The target is the polymer-forming cytoskeletal protein from Archaeoglobaceae: MKKYRLSRDRKTLIVAKDSIVDKHLRFEGSILAGIMATFWGNVEAKEVRLAGRNFVGGDIICKRAIVGPKTEFGRIVASGNVVIFPKCKGRYVQADSVIIKEGCVIGAVRANRIIIDGLAKIGQLEGGKIIASREL

The starting nanobody, numbered sequentially along its chain: EVQLVESGGGVVQPGGSLRLSCAASGFSVSDHQMAWYRQAAGIERELIAAISYTGFITYVDSVKGRFTISRDNSENTMYLQMNSLRAEDTGLYYCATRIRRRRFRTRAYWGQGTLVTVSS

Folding the sequences together gives this model.
Amino acid sequence: MKKYRLSRDRKTLIVAKDSIVDKHLRFEGSILAGIMATFWGNVEAKEVRLAGRNFVGGDIICKRAIVGPKTEFGRIVASGNVVIFPKCKGRYVQADSVIIKEGCVIGAVRANRIIIDGLAKIGQLEGGKIIASREL
Amino acid sequence: EVQLVESGGGVVQPGGSLRLSCAASGFSVSDHQMAWYRQAAGIERELIAAISYTGFITYVDSVKGRFTISRDNSENTMYLQMNSLRAEDTGLYYCATRIRRRRFRTRAYWGQGTLVTVSS
């Protein structure tokens, strides 16, 4: 079973579902990780998209990230936008803009714009503009 | 000084059990990911189990249901309980951690390994 597949245009590295990646991963383009793929080193790319139920023990270093639901991550350092889907856990997020969905637990978030869409537990918030959605 | 010392290896019959220990010093096991690797003769070192600082655990398929990774933060020690051992589990078992040394660099540290031989 192949762990990695390259898209037709060679701009996206696809990591198969359930893969265990114990080395640092760097790709000049987008990384798309299937459900339950786990990363025990750093993940560096222009775009990182995690489908859900992932684990990333190292840093995610990128321009943009989409973090699928029920994902645990360490530190995300992005230059642009980060979207974190429901029920994720993480230590730290730094970005230009961050959207955090329902049920997330994050130690600290630092961004110019922070949108919290639902109930979330965030230890420290540092931002120029913080918008919380209506509690349901 | 970061040090990892494995112990608990030995010779055991198929179906038997062993418990490996990884005593850590120079860092806290509660703050860092920890992992067990094994190396069979002629093969590169392979990850078999890992535990994150928050307690998230992964196992490779060949050991799921037979091996259990755990840690004791008060003793600064990680464990690997190995049950239902098979000949294919024979190898040198290493514990490992990764520690951020600089803002952009994370360094891996390894123990010296403990030998497990499963033989009738």

None of these binders was made or tested, so every structure and binding effect is a prediction.

## Trial 1: positions 50 and 51

Swapping in phenylalanine in place of the binder's Ala50 and valine in place of Ile51 left a weaker predicted binder. In CDR2, Ala50 had rested against target Trp40, which Ile51 only grazed. Phe50 reached target Phe55 as well, while Val51 made no lasting contact. The added packing did not explain the loss. The starting design remained the parent, meaning the best design so far.

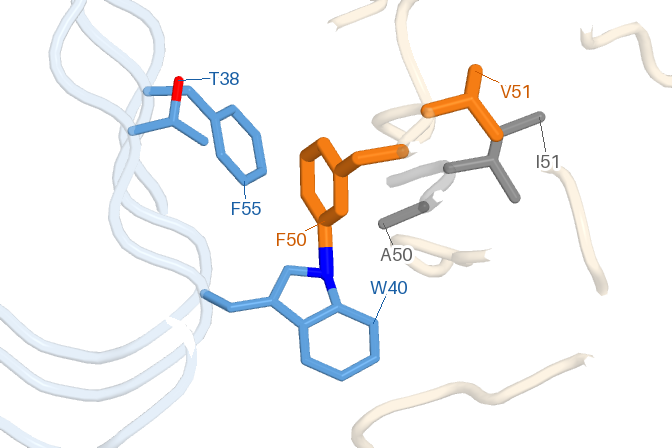
Phe50 and Val51 near target Trp40 and Phe55, with old side chains gray, new ones orange and target residues blue. Only one of the repeated predictions is pictured each time, with dashes for its possible hydrogen bonds; the text goes by what most predictions agree on, which may be fewer bonds.

## Trial 2: positions 50, 53 and 98

Binding-wise, the variant with glutamate in place of Ala50, tryptophan in place of Tyr53 and tyrosine in place of Arg98 was predicted to be badly impaired. No reliable bound structure emerged. In the parent, Tyr53 lay against target Arg91, and Arg98 of CDR3 hydrogen-bonded to the target backbone at Asp22 and Trp40. Losing those bonds or burying an acid beside Trp40 could each have hurt.

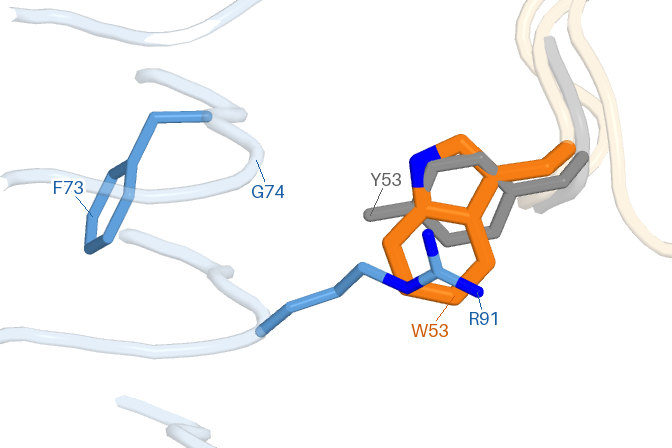
Trp53, laid onto the parent's pose, near target Phe73, Gly74 and Arg91.

## Trial 3: positions 33, 50 and 52

The variant with tyrosine in place of Gln33, aspartate in place of Ala50 and tryptophan in place of Ser52, set against the parent, was a far weaker predicted binder. Its placement was uncertain. The original trio had covered target Trp40 and Phe55, with Ser52 also hydrogen-bonding to target Glu72. Two large rings and a charge may have been too much for that aromatic patch.

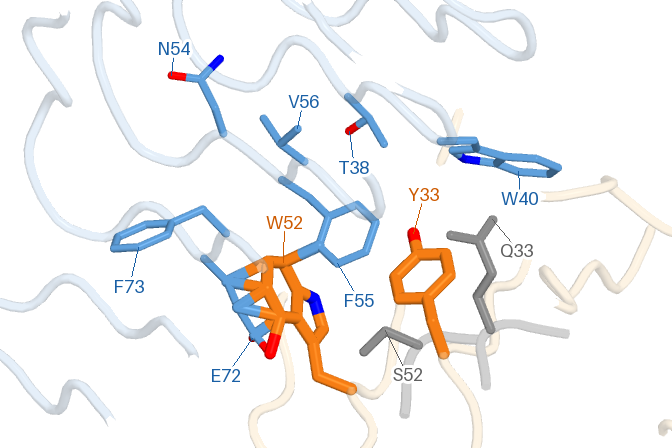
Trp52 and Tyr33 near target Trp40, Phe55 and Glu72.

## Trial 4: position 33

The computed binding call for isoleucine in place of Gln33 was a loss. This CDR1 glutamine had both leaned on target Trp40 and hydrogen-bonded to its backbone. Isoleucine touched target Trp40 and Gly57, but its side chain cannot hydrogen-bond, which suggested that packing alone was not enough here.

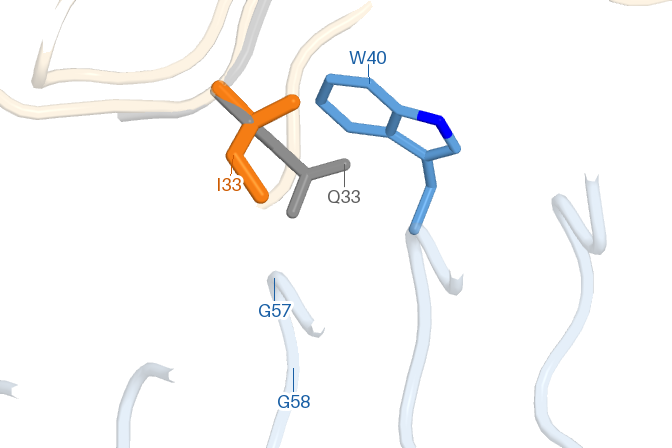
Ile33 near target Trp40, Gly57 and Gly58.

## Trial 5: positions 52 and 54

Putting arginine in place of Ser52 and serine in place of Thr54 left the binder much weaker in the prediction, with no convincing fit. Both original residues had hydrogen-bonded to target Glu72. Arginine might have paired with that acid but was perhaps too long for the space, while serine lacked threonine's methyl group for packing.

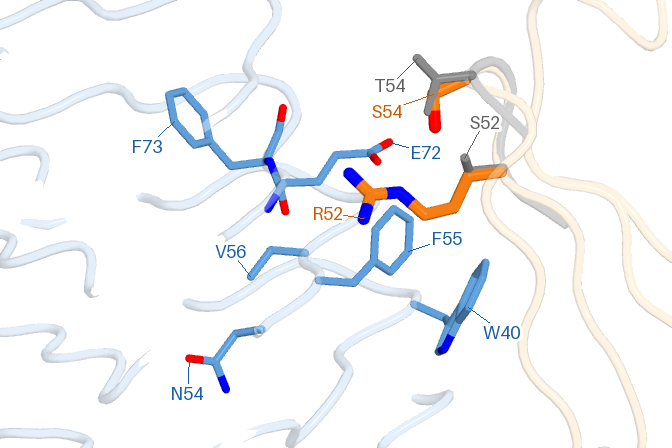
Arg52 and Ser54, laid onto the parent's pose, near target Phe55 and Glu72.

## Trial 6: positions 33, 98 and 100

With leucine in place of Gln33, methionine in place of Arg98 and tyrosine in place of Arg100, modelled binding was severely impaired. The complex could not be placed reliably. Gone were the side chains that bonded to the target backbone at Asp22 and Trp40, along with Arg100's salt bridge to target Asp59. Greasier replacements apparently could not stand in for that polar network.

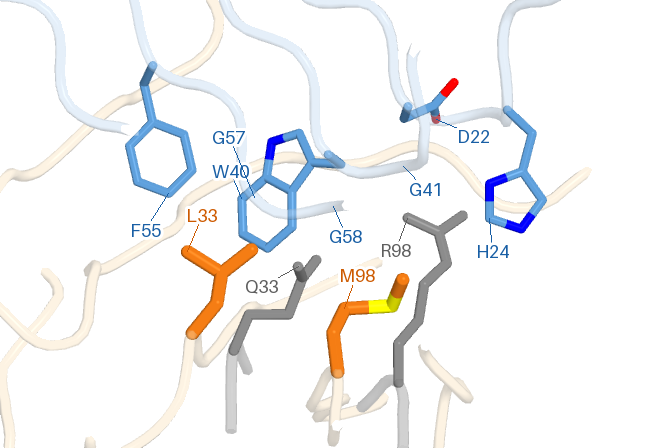
Leu33 and Met98 near target Asp22, Trp40 and Gly57.

## Trial 7: positions 31 and 33

The variant with lysine in place of Asp31 and histidine in place of Gln33, set against the parent, was a stronger predicted binder and became the new parent. His33 lay against target Trp40 and Gly57 and hydrogen-bonded to the Gly57 backbone, offering a flat ring and a polar group together. Asp31 had only brushed target Arg91, and Lys31 had no regular partner. Nearby, binder Ser52 lost its bond to target Glu72 and gained contact with Trp40. Either substitution could have contributed.

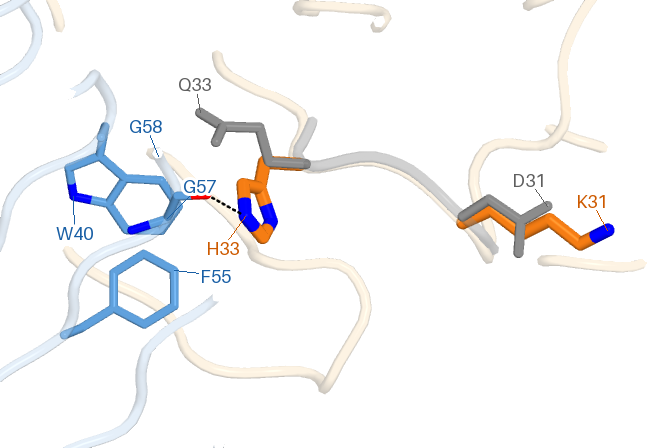
His33 and Lys31, with target Trp40, Phe55 and Gly57.

## Trial 8: positions 52, 101 and 105

The predicted binding call for alanine in place of Ser52 and isoleucine in place of both Arg101 and Arg105 was a gain, and all three were carried forward. Ala52 kept serine's contacts with target Trp40 and Phe55, plausibly suiting those rings better than a hydroxyl that had lost its partner. The two CDR3 positions held no stable contact before or after, so their share was unclear.

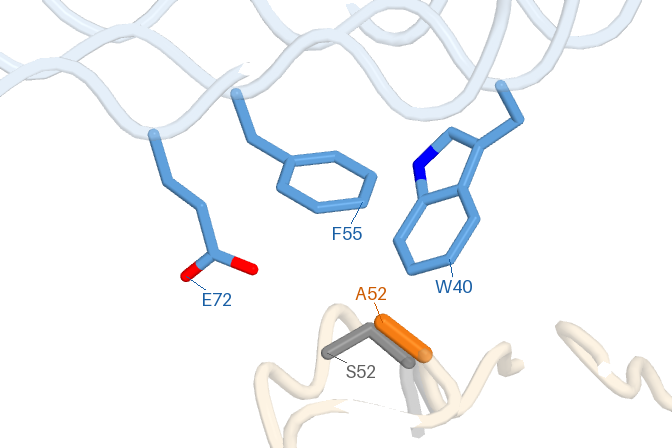
Ala52 near target Trp40, Phe55 and Glu72.

## Trial 9: position 31

Restoring aspartate in place of Lys31 left a far weaker predicted binder, with no dependable bound arrangement. Lysine was therefore favored in this parent, although it made no consistent contact that would explain why. Longer-range electrostatics may have mattered, but the starting design had docked with Asp31, so the effect probably depended on the surrounding sequence.

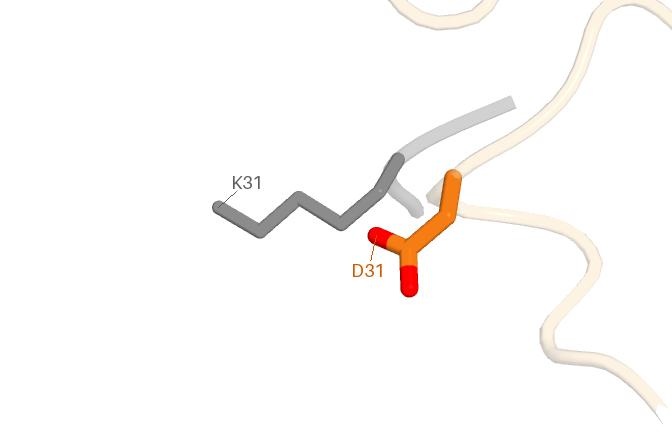
Aspartate in place of Lys31, with no target residue close enough to draw.

## Trial 10: position 102

Binding-wise, the variant with glycine in place of Arg102 was predicted to be improved, and it became the parent. Neither residue engaged the target steadily, so the contacts gave no explanation. Glycine allows backbone angles that other residues resist, which may have helped CDR3 settle.

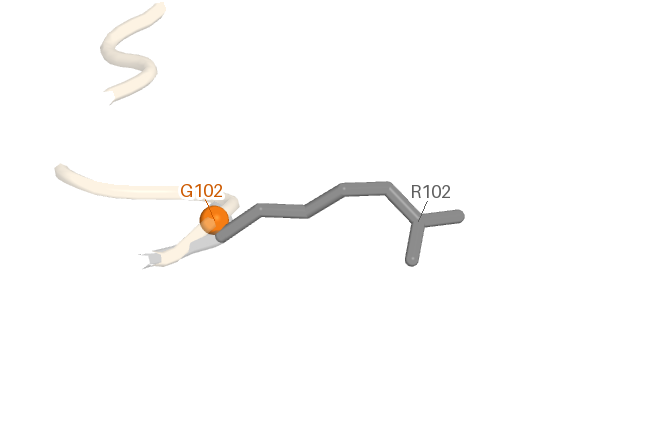
Glycine in place of Arg102, with no target residue near enough to show.

## Trial 11: positions 51 and 52

The variant with tryptophan in place of Ile51 and methionine in place of Ala52, compared with the parent, was expected to bind far more weakly. It found no clear seat on the target. Ile51 had merely skimmed target Trp40, while Ala52 sat against both Trp40 and Phe55. Extra bulk at either position could have displaced CDR2.

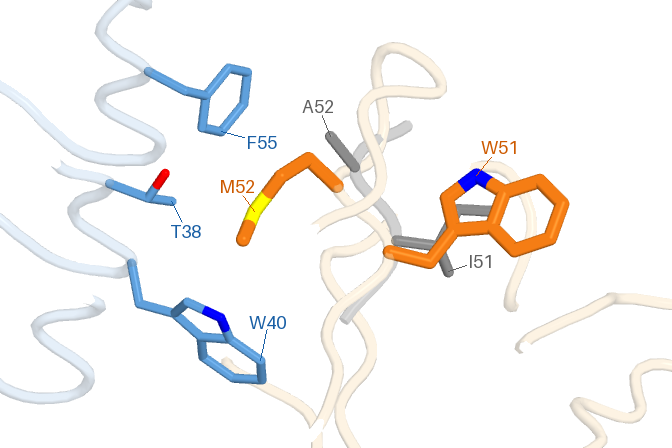
Met52 and Trp51 near target Thr38, Trp40 and Phe55.

## Trial 12: positions 50, 52 and 103

The computed call for valine in place of Ala50, tyrosine in place of Ala52 and tyrosine in place of Arg103 was a heavy loss, without a trustworthy complex. Arg103 had bonded to target Arg75 through its own backbone, which tyrosine could in principle also do. Crowding where the two alanines met target Trp40 seemed the likelier cause.

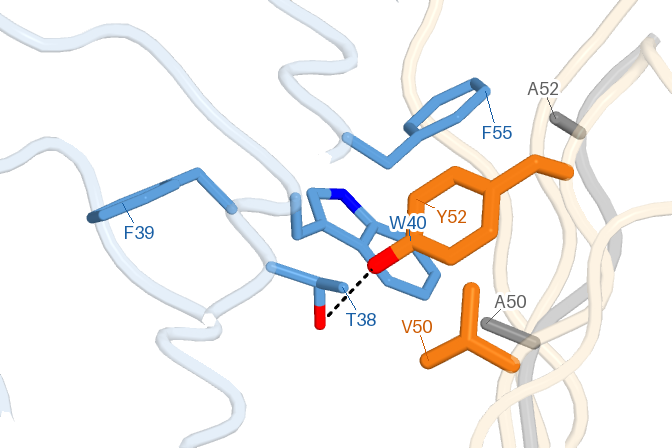
Tyr52 and Val50 near target Thr38, Trp40 and Phe55.

## Trial 13: position 98

Swapping in histidine in place of Arg98 left predicted binding much weaker and the binder's position unresolved. Arginine's long side chain had reached the target backbone at both Asp22 and Trp40. Histidine, shorter and with fewer hydrogen-bond donors, probably could not bridge them.

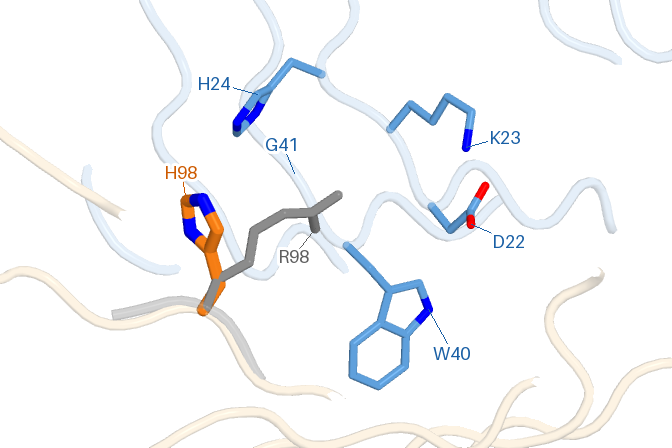
His98, laid onto the parent's pose, near target Asp22 and Trp40.

## Trial 14: position 52

With tyrosine in place of Ala52, modelled binding was greatly impaired, and no credible fit appeared. This isolated one substitution from trial 12. An aromatic ring might seem a natural partner for target Trp40 and Phe55, but the space against them apparently held little more than alanine or serine.

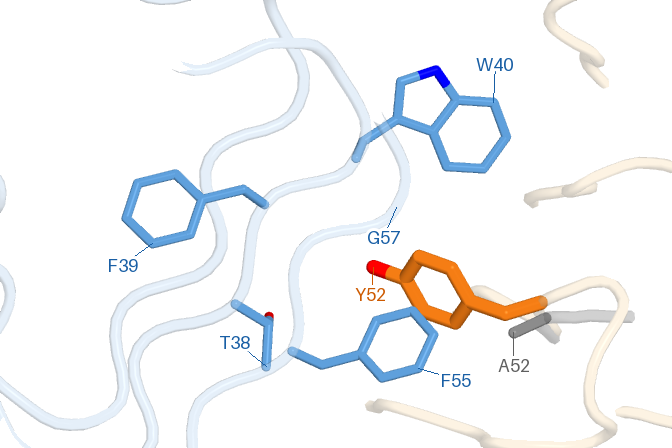
Tyr52 near target Trp40, Phe55 and Gly57.

## Trial 15: position 56

The variant with serine in place of Phe56, set against the parent, was a far weaker predicted binder with no settled orientation. This CDR2 phenylalanine had spread across target Thr38, Trp40 and Phe55. A small polar side chain presumably left that largely hydrophobic surface uncovered.

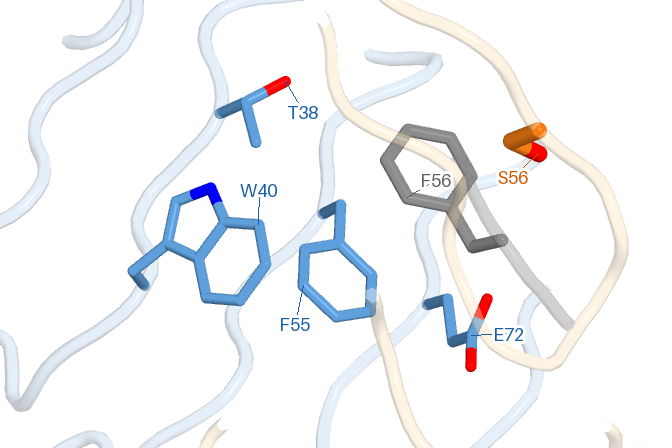
Ser56 near target Thr38, Trp40 and Phe55.

## Trial 16: positions 31, 58 and 103

The predicted binding call for aspartate in place of Lys31, proline in place of Thr58 and aspartate in place of Arg103 was a large loss. The bound geometry was uncertain. Thr58 had touched target Ile20 and Trp40, and proline could have distorted the binder's backbone there. However, Asp31 had already been damaging alone, so neither of the other substitutions could be singled out.

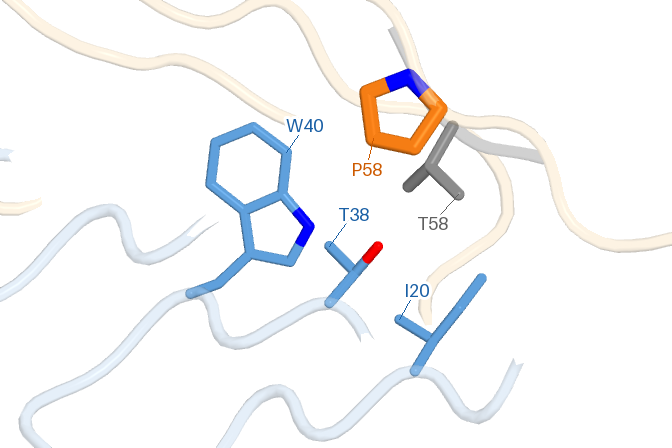
Pro58 near target Ile20, Thr38 and Trp40.

## Trial 17: position 54

Putting glutamine in place of Thr54 left a much weaker predicted binder that could not be docked with confidence. Threonine had both nestled against target Glu72 and hydrogen-bonded to it. Glutamine can also donate a hydrogen bond, but its longer side chain probably put the donor in the wrong place.

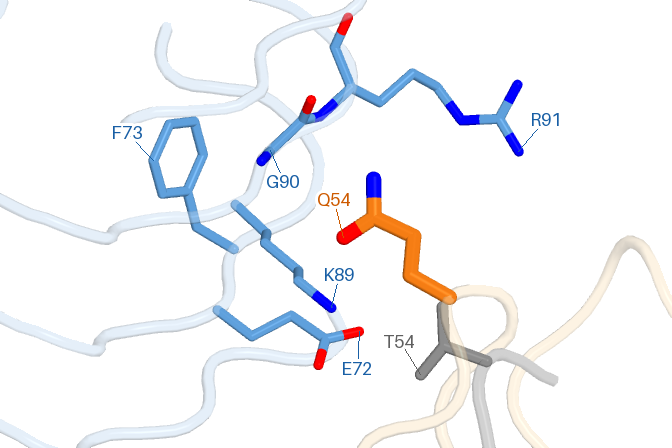
Gln54 near target Glu72, Phe73 and Arg91.

## Trial 18: positions 54 and 56

Binding-wise, the variant with asparagine in place of Thr54 and tyrosine in place of Phe56 was predicted to be sharply impaired. Even these modest changes gave no well-defined complex. Asparagine may have missed target Glu72, or tyrosine's hydroxyl may have fitted poorly by target Thr38, Trp40 and Phe55.

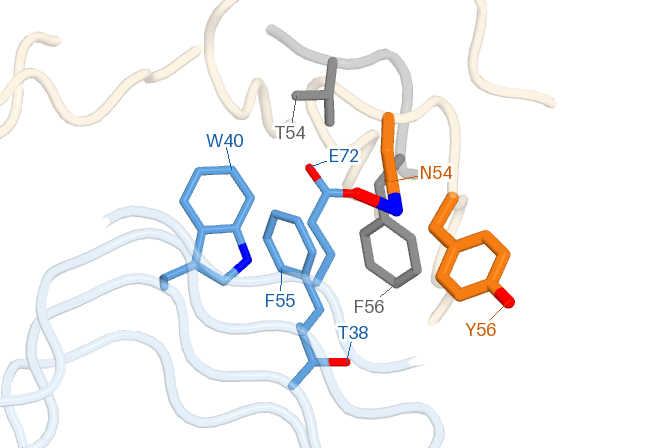
Tyr56 and Asn54 near target Trp40, Phe55 and Glu72.

## The final design and what this target wants

The best design came from trial 10, carrying Lys31, His33, Ala52, Ile101, Gly102 and Ile105. Its interface was modelled with confidence, and it was predicted to bind far better than the start.

Its sequence: EVQLVESGGGVVQPGGSLRLSCAASGFSVSKHHMAWYRQAAGIERELIAAIAYTGFITYVDSVKGRFTISRDNSENTMYLQMNSLRAEDTGLYYCATRIRIGRFITRAYWGQGTLVTVSS

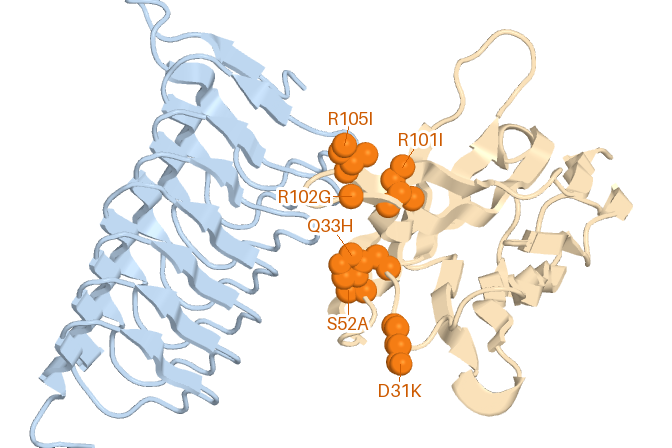
The whole final complex, with the target pale blue, the binder pale orange and side chains that differ from the start as orange spheres.

The predictions favored a close fit around target Trp40 and Phe55: small residues at binder positions 50 and 52, phenylalanine at 56, and a side chain at 33 that both packs and hydrogen-bonds, as histidine did. Around that core, they favored threonine at 54 for target Glu72 and arginine at 98 for the target backbone.

Other modelled contacts were never probed alone: binder Tyr37 and Leu47 met target Asp22, Tyr53 bonded to target Arg91, Arg100 paired with target Asp59, and Phe104 covered target Ile61 and Val77. Lysine at 31 and glycine at 102 were preferred without any lasting contact.

The predictions argued against bulk at 52, aspartate at 31, a purely hydrophobic residue at 33, a longer side chain at 54, and shortening those at 56 or 98.